The target is an antibiotic biosynthesis monooxygenase from Pseudomonadota.

Target sequence: MPISIVSKLTCKDGKQAEMVLALKAMRTAVQENEPGTIFFLIHKCRKDPVAYYIVEQYADEEAGDAHGKSDAFKKSVDSLHEVVDKPPEHFSMDLIV

Starting binder sequence: MSDPEELEIVREKISPDELVDIVDEAVDNNYNVTVIAELYDGEKITLDIEAGRMNANARWDLRWFALSDEVKEIRIRFRKAQ

Predicted complex (target, then binder):
């Protein structure tokens, strides 16, 4: 059963370029190394200039676990701590259709 | 079946790898874990992880708790799940 995750990140004012660079690096690593990832897409909120959304889908729980344990995940999350205000808001969902 | 015993670790500094490893091991050994990050402004951010249910979202939050200069203290509470 595929699992979808939406994560909202709130960027520190003036750090948007660093946020986008780090998120793109994470997406590249996911695309290259994680065949269990169905999609990993980075979005900029239209109304809130400091809000970014990662929309992710994994084939199953094992694929999601592999993502969270990856070196790329650790490196990207650690680099992002300087540019985010707080931990992301996370929403995990089962695919219906 | 209920166990009132609660174990607690308090850290002012901890690496992100060490924090994740502590929590990951406890969750794998059938503990429910609560992690409380107290910020210098007095705000507290609480993360609850059920035994056996560690995930990428929790790993992100734990790493942020360990790395953020805004976090004064990290408190980890362990409760046996059964």
């Amino acid at each position: 059963m595929p699992i979808s995750i939406v994560s909202k990140l709130t960027c520190k004012d003036g750090k948007q370029a660093e946020m986008v660079l780090a998120l793109k690096a994470m997406r590249t690593a996911v695309q290259e190394n994680e065949p269990g990832t169905i999609f990993f897409l980075i979005h900029k909120c239209r109304k809130d200039p400091v809000a970014y959304y990662i929309v992710e889908q994994y084939a199953d729980e094992e694929a999601g676990d592999a993502h969270g344990k990856s070196d790329a995940f650790k490196k990207s999350v650690d680099s992002l701590h300087e540019v985010v205000d707080k931990p992301p808001e996370h929403f995990s969902m089962d695919l219906i259709v | 079946m209920s166990d009132p015993e609660e174990l607690e670790i308090v850290r002012e500094k901890i690496s992100p790898d060490e924090l994740v490893d502590i929590v990951d091991e406890a969750v794998d050994n059938n503990y429910n874990v609560t992690v409380i990050a107290e910020l210098y402004d007095g705000e507290k951010i609480t993360l609850d992880i059920e035994a056996g249910r560690m995930n990428a979202n929790a790993r992100w939050d734990l790493r942020w708790f360990a790395l953020s200069d805004e976090v004064k203290e990290i408190r980890i509470r362990f409760r046996k799940a059964q």

All structures and binding outcomes here come from computation, not from experiments.

In round 1, L67->E/E70->Q decreases binding according to the structural model, compared with the starting design, which serves as the reference. Binder L67, on the second helix, lies against target D78 and H81. Glutamate still touches H81 but brings a negative charge close to D78, a likely source of repulsion. Q70, in a binder loop, gains a hydrogen bond to the backbone of target D85, but the pair of substitutions is dropped.

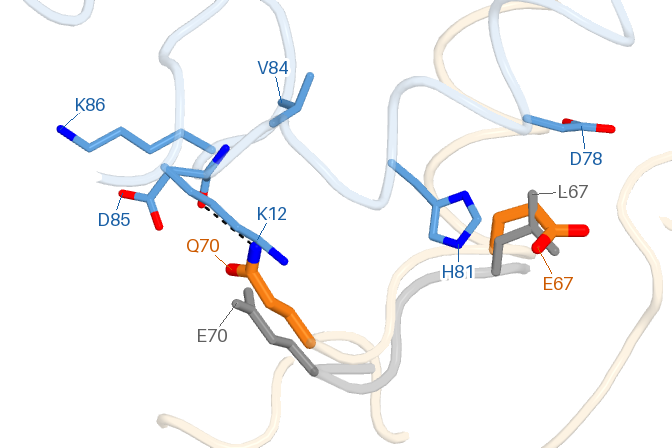
L67->E/E70->Q near target D78, H81 and D85, with old side chains in gray, new ones in orange and target residues in blue. Here and below, any dashes link polar atoms that lie close in one sampled model; the text counts only contacts that most of the models share.

Predicted engagement of the target wanes sharply with N57->K/W60->M in round 2. In the reference, binder N57 hydrogen-bonds to H90 and S92 on a target strand, while W60 fills a largely hydrophobic pocket lined by target L9, M26, I54, F73, V77, L80, P88 and H90. The variant cannot be placed reliably. Methionine probably fills too little of the pocket, though the lysine may share the blame.

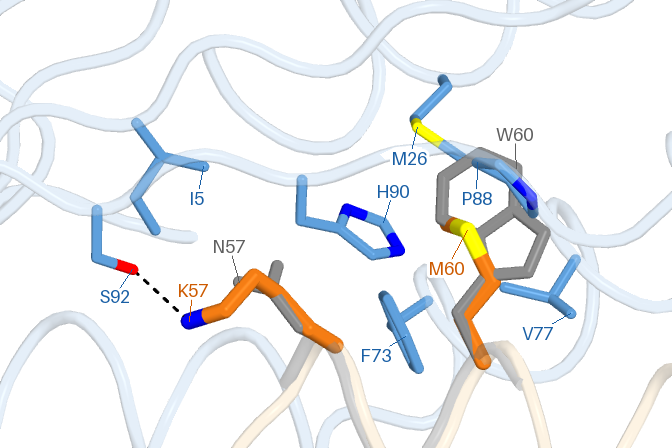
N57->K/W60->M with target F73, V77, H90 and S92.

The D61->T/R63->M form of round 3 is expected to perform far worse than the reference. Binder D61 touches target P87 and hydrogen-bonds to H90, and binder R63 lies along target K74 and V77 and forms a salt bridge with D78. The model finds no dependable binding arrangement for the variant, so the loss cannot be traced to a particular contact or substitution.

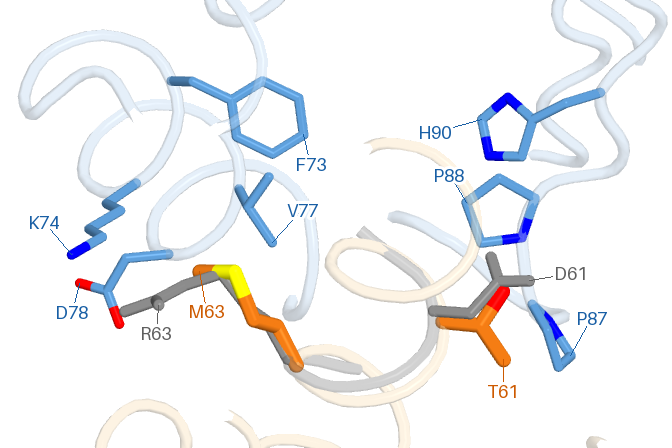
D61->T/R63->M with target V77, D78, P87 and H90.

In round 4, I45->W/W64->Y increases modelled binding. On the binder's third strand, I45 only grazes target P87, whereas tryptophan rests against it, a favorable type of contact between aromatic and proline rings. On the helix, Y64 keeps the old tryptophan's contacts with target H81, K86 and P87 and adds V84 and P88. The backbone of binder L67 also gains a hydrogen bond to H81. Better coverage of the target loop may explain the gain, though neither substitution is tested alone. This variant becomes the reference.

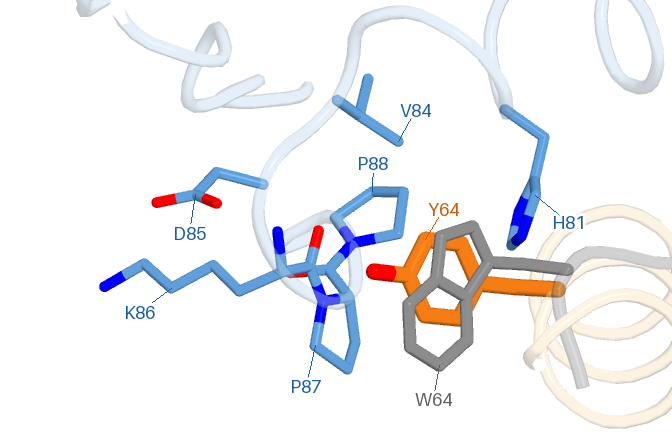
W64->Y with target H81, V84, K86, P87 and P88.

Computed engagement weakens with M54->I/L67->I in round 5. Binder position 54, in a loop, only brushes target D65 with either side chain. I67 still meets target D78 and H81, but its backbone hydrogen bond to H81 disappears, and binder Y64 loses touch with target P88. Isoleucine branches close to the backbone and may suit this helical position less well than leucine. A salt bridge from binder R53 to target D65 appears without rescuing the variant.

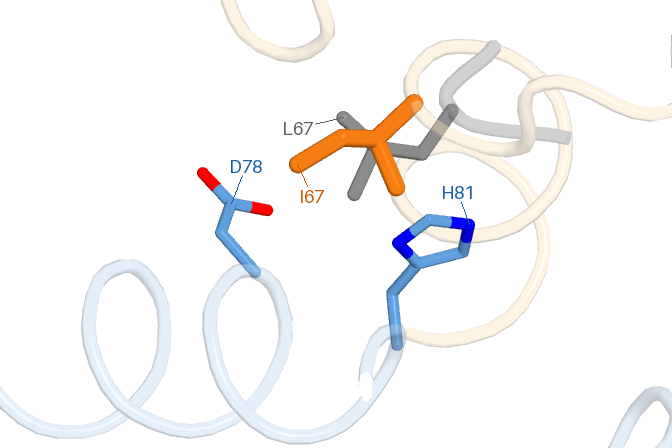
L67->I with target D78 and H81.

Round 6 tries R63->G/Y64->P, which is predicted to perform far worse than the reference. No credible complex emerges. The substitutions remove the binder side chains that reach the target's K74–D78 stretch and its V84–P88 loop. Glycine and proline also tend to destabilize helices, so together they may disrupt the binding helix itself.

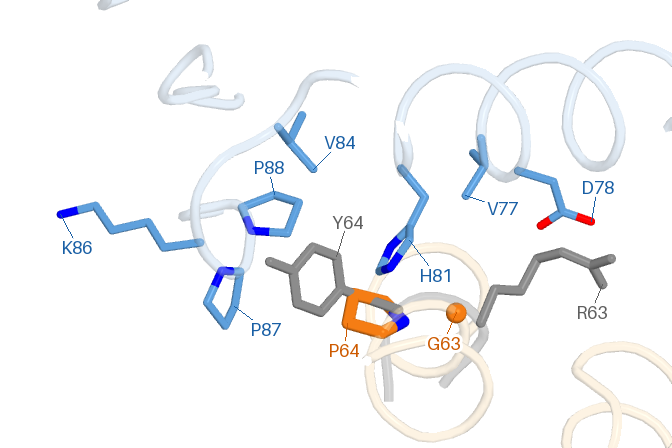
R63->G/Y64->P laid onto the reference's pose, with target V77, D78, H81 and P87.

According to the model, D17->N/R63->E leaves binding about the same in round 7. On the binder's first helix, position 17 gives up a marginal contact with target K74. E63 keeps the contact with target V77 but loses K74 and the salt bridge to D78. The binder shifts, with W60 now hydrogen-bonding to target S76 and N57 letting go of target S92. The salt bridge thus seems dispensable, perhaps because the new pose compensates. The reference stays.

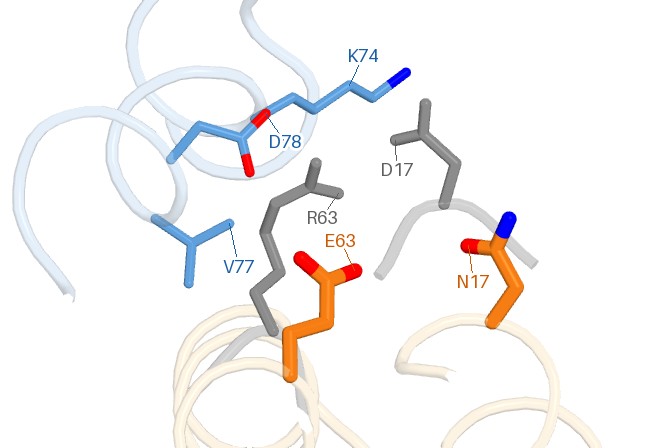
D17->N/R63->E with target K74, V77 and D78.

Predicted engagement is essentially unchanged with D61->M/L67->M in round 8. Binder M61 trades the hydrogen bond to target H90 for nonpolar contact with P88 and H90. M67 reproduces leucine's contacts with target D78 and H81, including the backbone hydrogen bond. Both positions appear to tolerate a flexible hydrophobic side chain, but the substitutions are not carried forward.

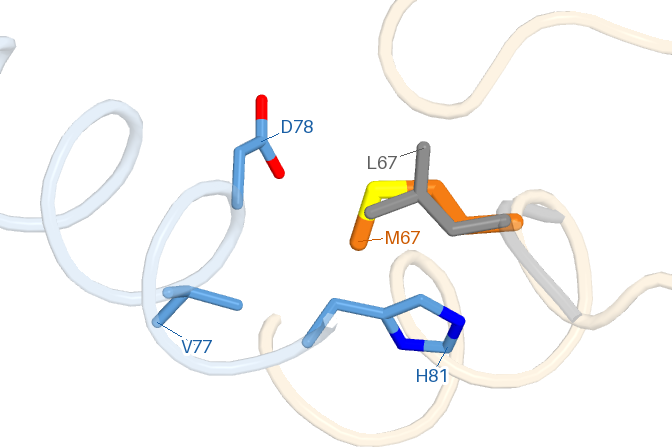
L67->M with target V77, D78 and H81.

In round 9, the R59->Q/Y64->M form performs worse than the reference in the prediction. Binder R59 lies across target G68, K69 and F73 and forms a salt bridge with D65, despite the nearby positive charge of K69. Glutamine loses that bridge and hardly reaches the surface. M64 holds on to target V84, K86 and P87 but loses H81 and P88. Contact thins at both sites, and either could account for the decline.

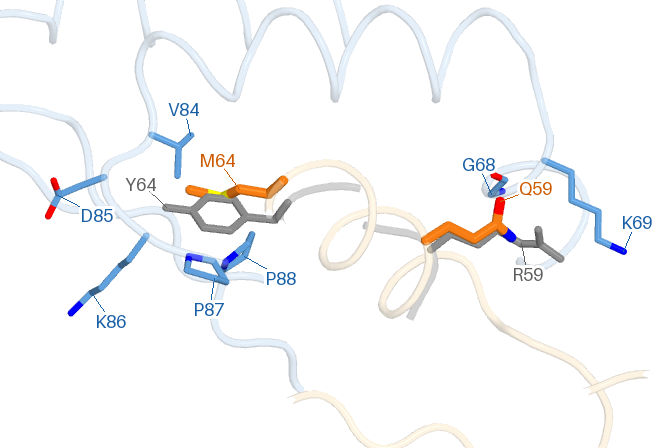
R59->Q/Y64->M with target G68, K69, V84, K86 and P87.

W45->F/L67->T decreases modelled binding in round 10. Binder F45 still rests on target P87, and T67 keeps leucine's contacts with target D78 and H81, while binder Y64 loses target P88. These contacts explain little. Both new side chains are smaller and may bury less surface, and threonine, like isoleucine, branches near the backbone.

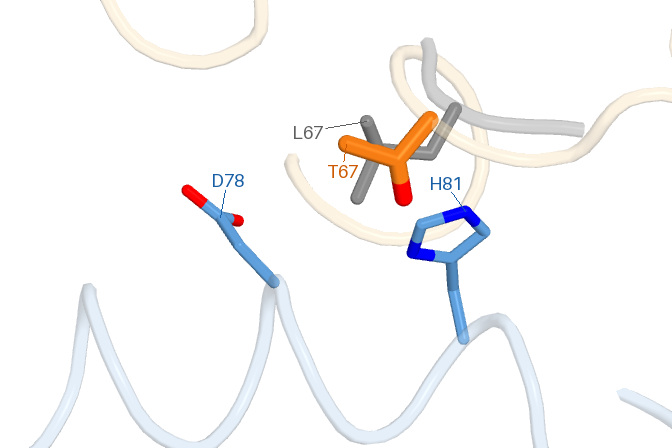
L67->T with target D78 and H81.

With D61->N alone in round 11, computed engagement intensifies. Asparagine keeps the hydrogen bond to target H90 and adds one to the backbone of P88. Its amide can donate a hydrogen to a backbone carbonyl, which a charged aspartate cannot, and this probably underlies the gain. Nearby, binder Y64 gains a hydrogen bond to the backbone of target V84, and binder W60 and F65 regain contact with target M26 and P87, respectively. The L67 backbone bond to target H81 is lost. The variant becomes the reference.

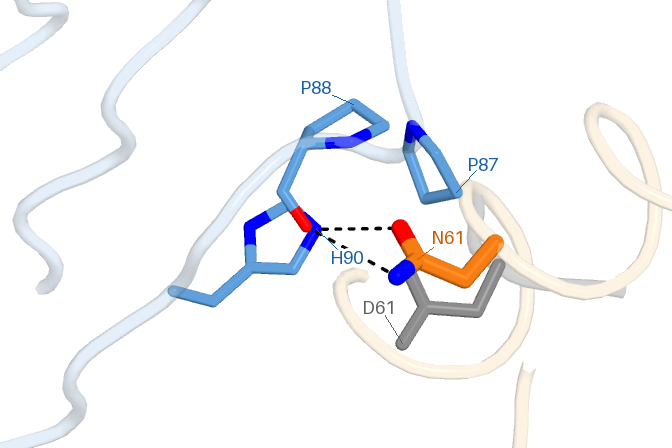
D61->N with target P87, P88 and H90.

The Y64->R form of round 12 is expected to perform far worse than the new reference. Binder Y64 nestles among target H81, V84, K86, P87 and P88 and hydrogen-bonds to the backbone of V84 and K86. With arginine, the model cannot settle on a complex. A flexible, positive side chain is presumably a poor replacement for a ring in this niche, especially beside target K86.

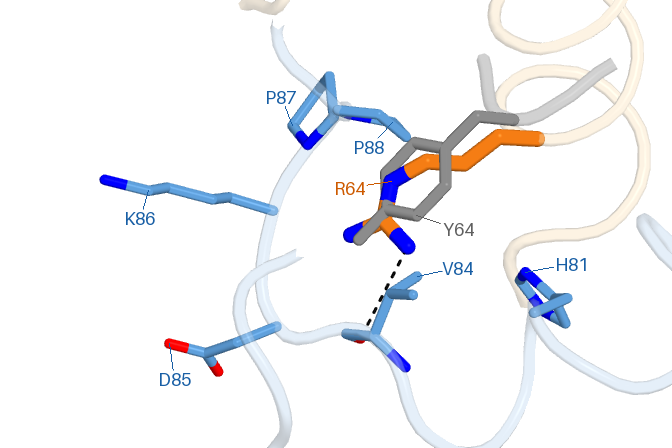
Y64->R with target H81, V84, K86 and P87.

In round 13, the structural model has R59->W decreasing binding. Tryptophan touches target G68 and K69, as arginine does, and removes the like-charge pairing with K69, so the local contacts do not explain the loss. Farther along the binder, S68 loses a hydrogen bond to target H81 while the L67 backbone gains one. Arginine's flexibility and ability to reach target D65 in some models may matter more than relief from K69.

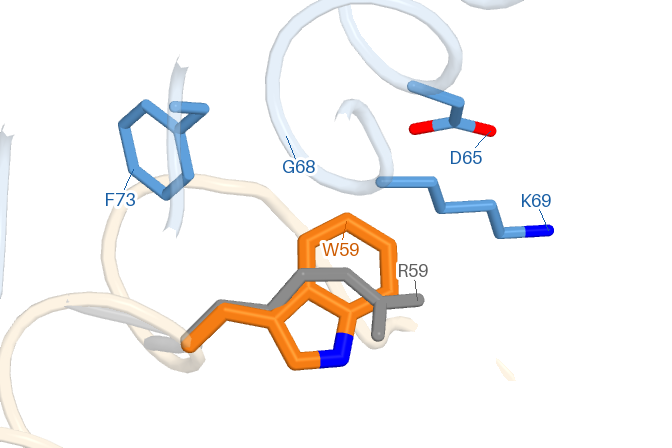
R59->W with target D65, G68, K69 and F73.

Predicted engagement wanes with N61->R in round 14. Arginine leans against target H90 but makes neither of asparagine's hydrogen bonds, to H90 or to the P88 backbone. Binder Y64 also loses its bond to the backbone of target V84. The long side chain seems unable to match the short amide's geometry.

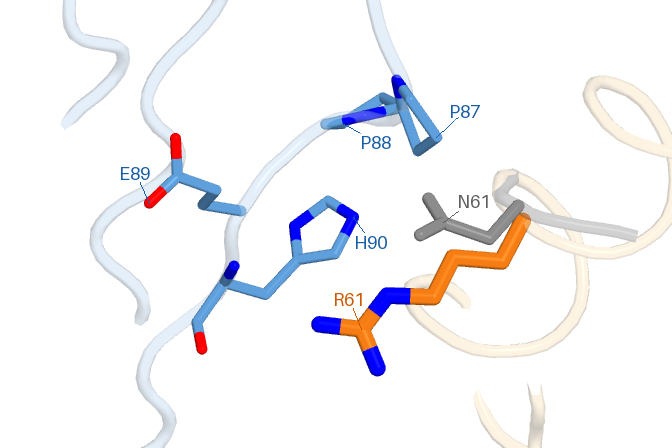
N61->R with target P88 and H90.

In round 15, the N57->F/F65->L form is computed to perform far worse than the reference. Binder F57 touches target I5 and H90 but gives up the hydrogen bonds to H90 and S92. Binder L65 no longer keeps hold of target P87. A bulky ring may fit poorly against the target's strands, although the lost proline contact could also contribute.

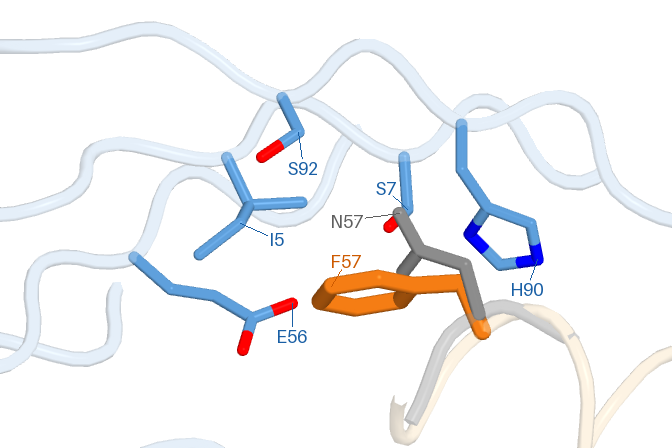
N57->F with target I5, H90 and S92.

According to the model, A56->S/N57->G increases binding in round 16. Binder S56 touches target F73, as alanine does. G57 gives up asparagine's side-chain hydrogen bonds but bonds to target H90 through its backbone. Binder R59 regains contact with target F73, while Y64 loses its bond to the V84 backbone. Removing the side chain at 57 may let the helix sit closer, though the serine's share is not separated out. This variant becomes the reference.

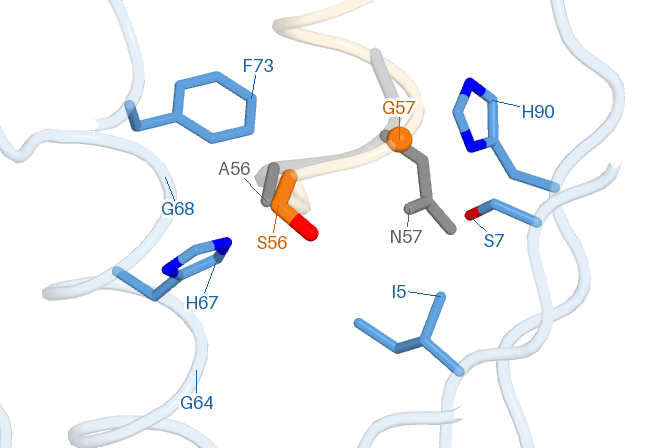
A56->S/N57->G with target G68, F73 and H90.

The round 16 design is the best overall. It carries I45->W/A56->S/N57->G/D61->N/W64->Y, and is predicted to bind far better than the starting design, with a confidently modelled interface.

Final binder sequence: MSDPEELEIVREKISPDELVDIVDEAVDNNYNVTVIAELYDGEKWTLDIEAGRMNSGARWNLRYFALSDEVKEIRIRFRKAQ

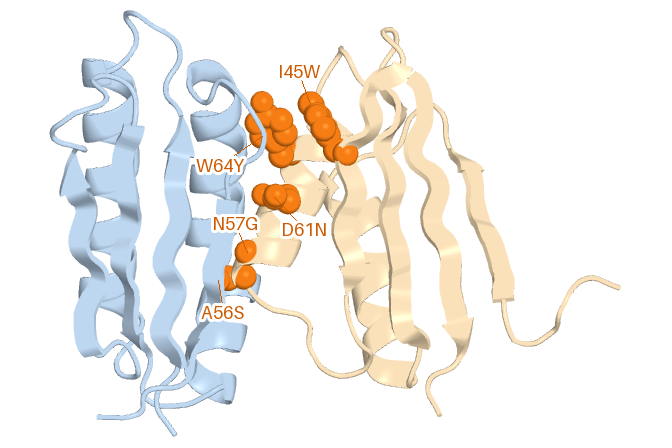
The final complex, with the target in pale blue, the binder in pale orange and side chains that differ from the start as orange spheres.

For this target, the predictions favor a binder helix that sets W60 into the hydrophobic pocket around target F73, V77 and L80, and Y64 against target H81 and the V84–P88 loop. Aromatic side chains at binder positions 45 and 65 cover target P87. Beside target H90, the favored arrangement is a short amide at binder 61 that also reaches the P88 backbone, with glycine at 57 next to a small residue at 56. Arginine is preferred at binder 59, and leucine or methionine at 67. Binder R63 pairs with target D78, although that salt bridge appears replaceable.

The predictions argue most directly against arginine at binder 61 or 64 and tryptophan at 59, each tested alone. Paired substitutions give less certain warnings against shrinking W60, putting large side chains at 57, placing glutamate, isoleucine or threonine at 67, and introducing glycine and proline together at 63 and 64.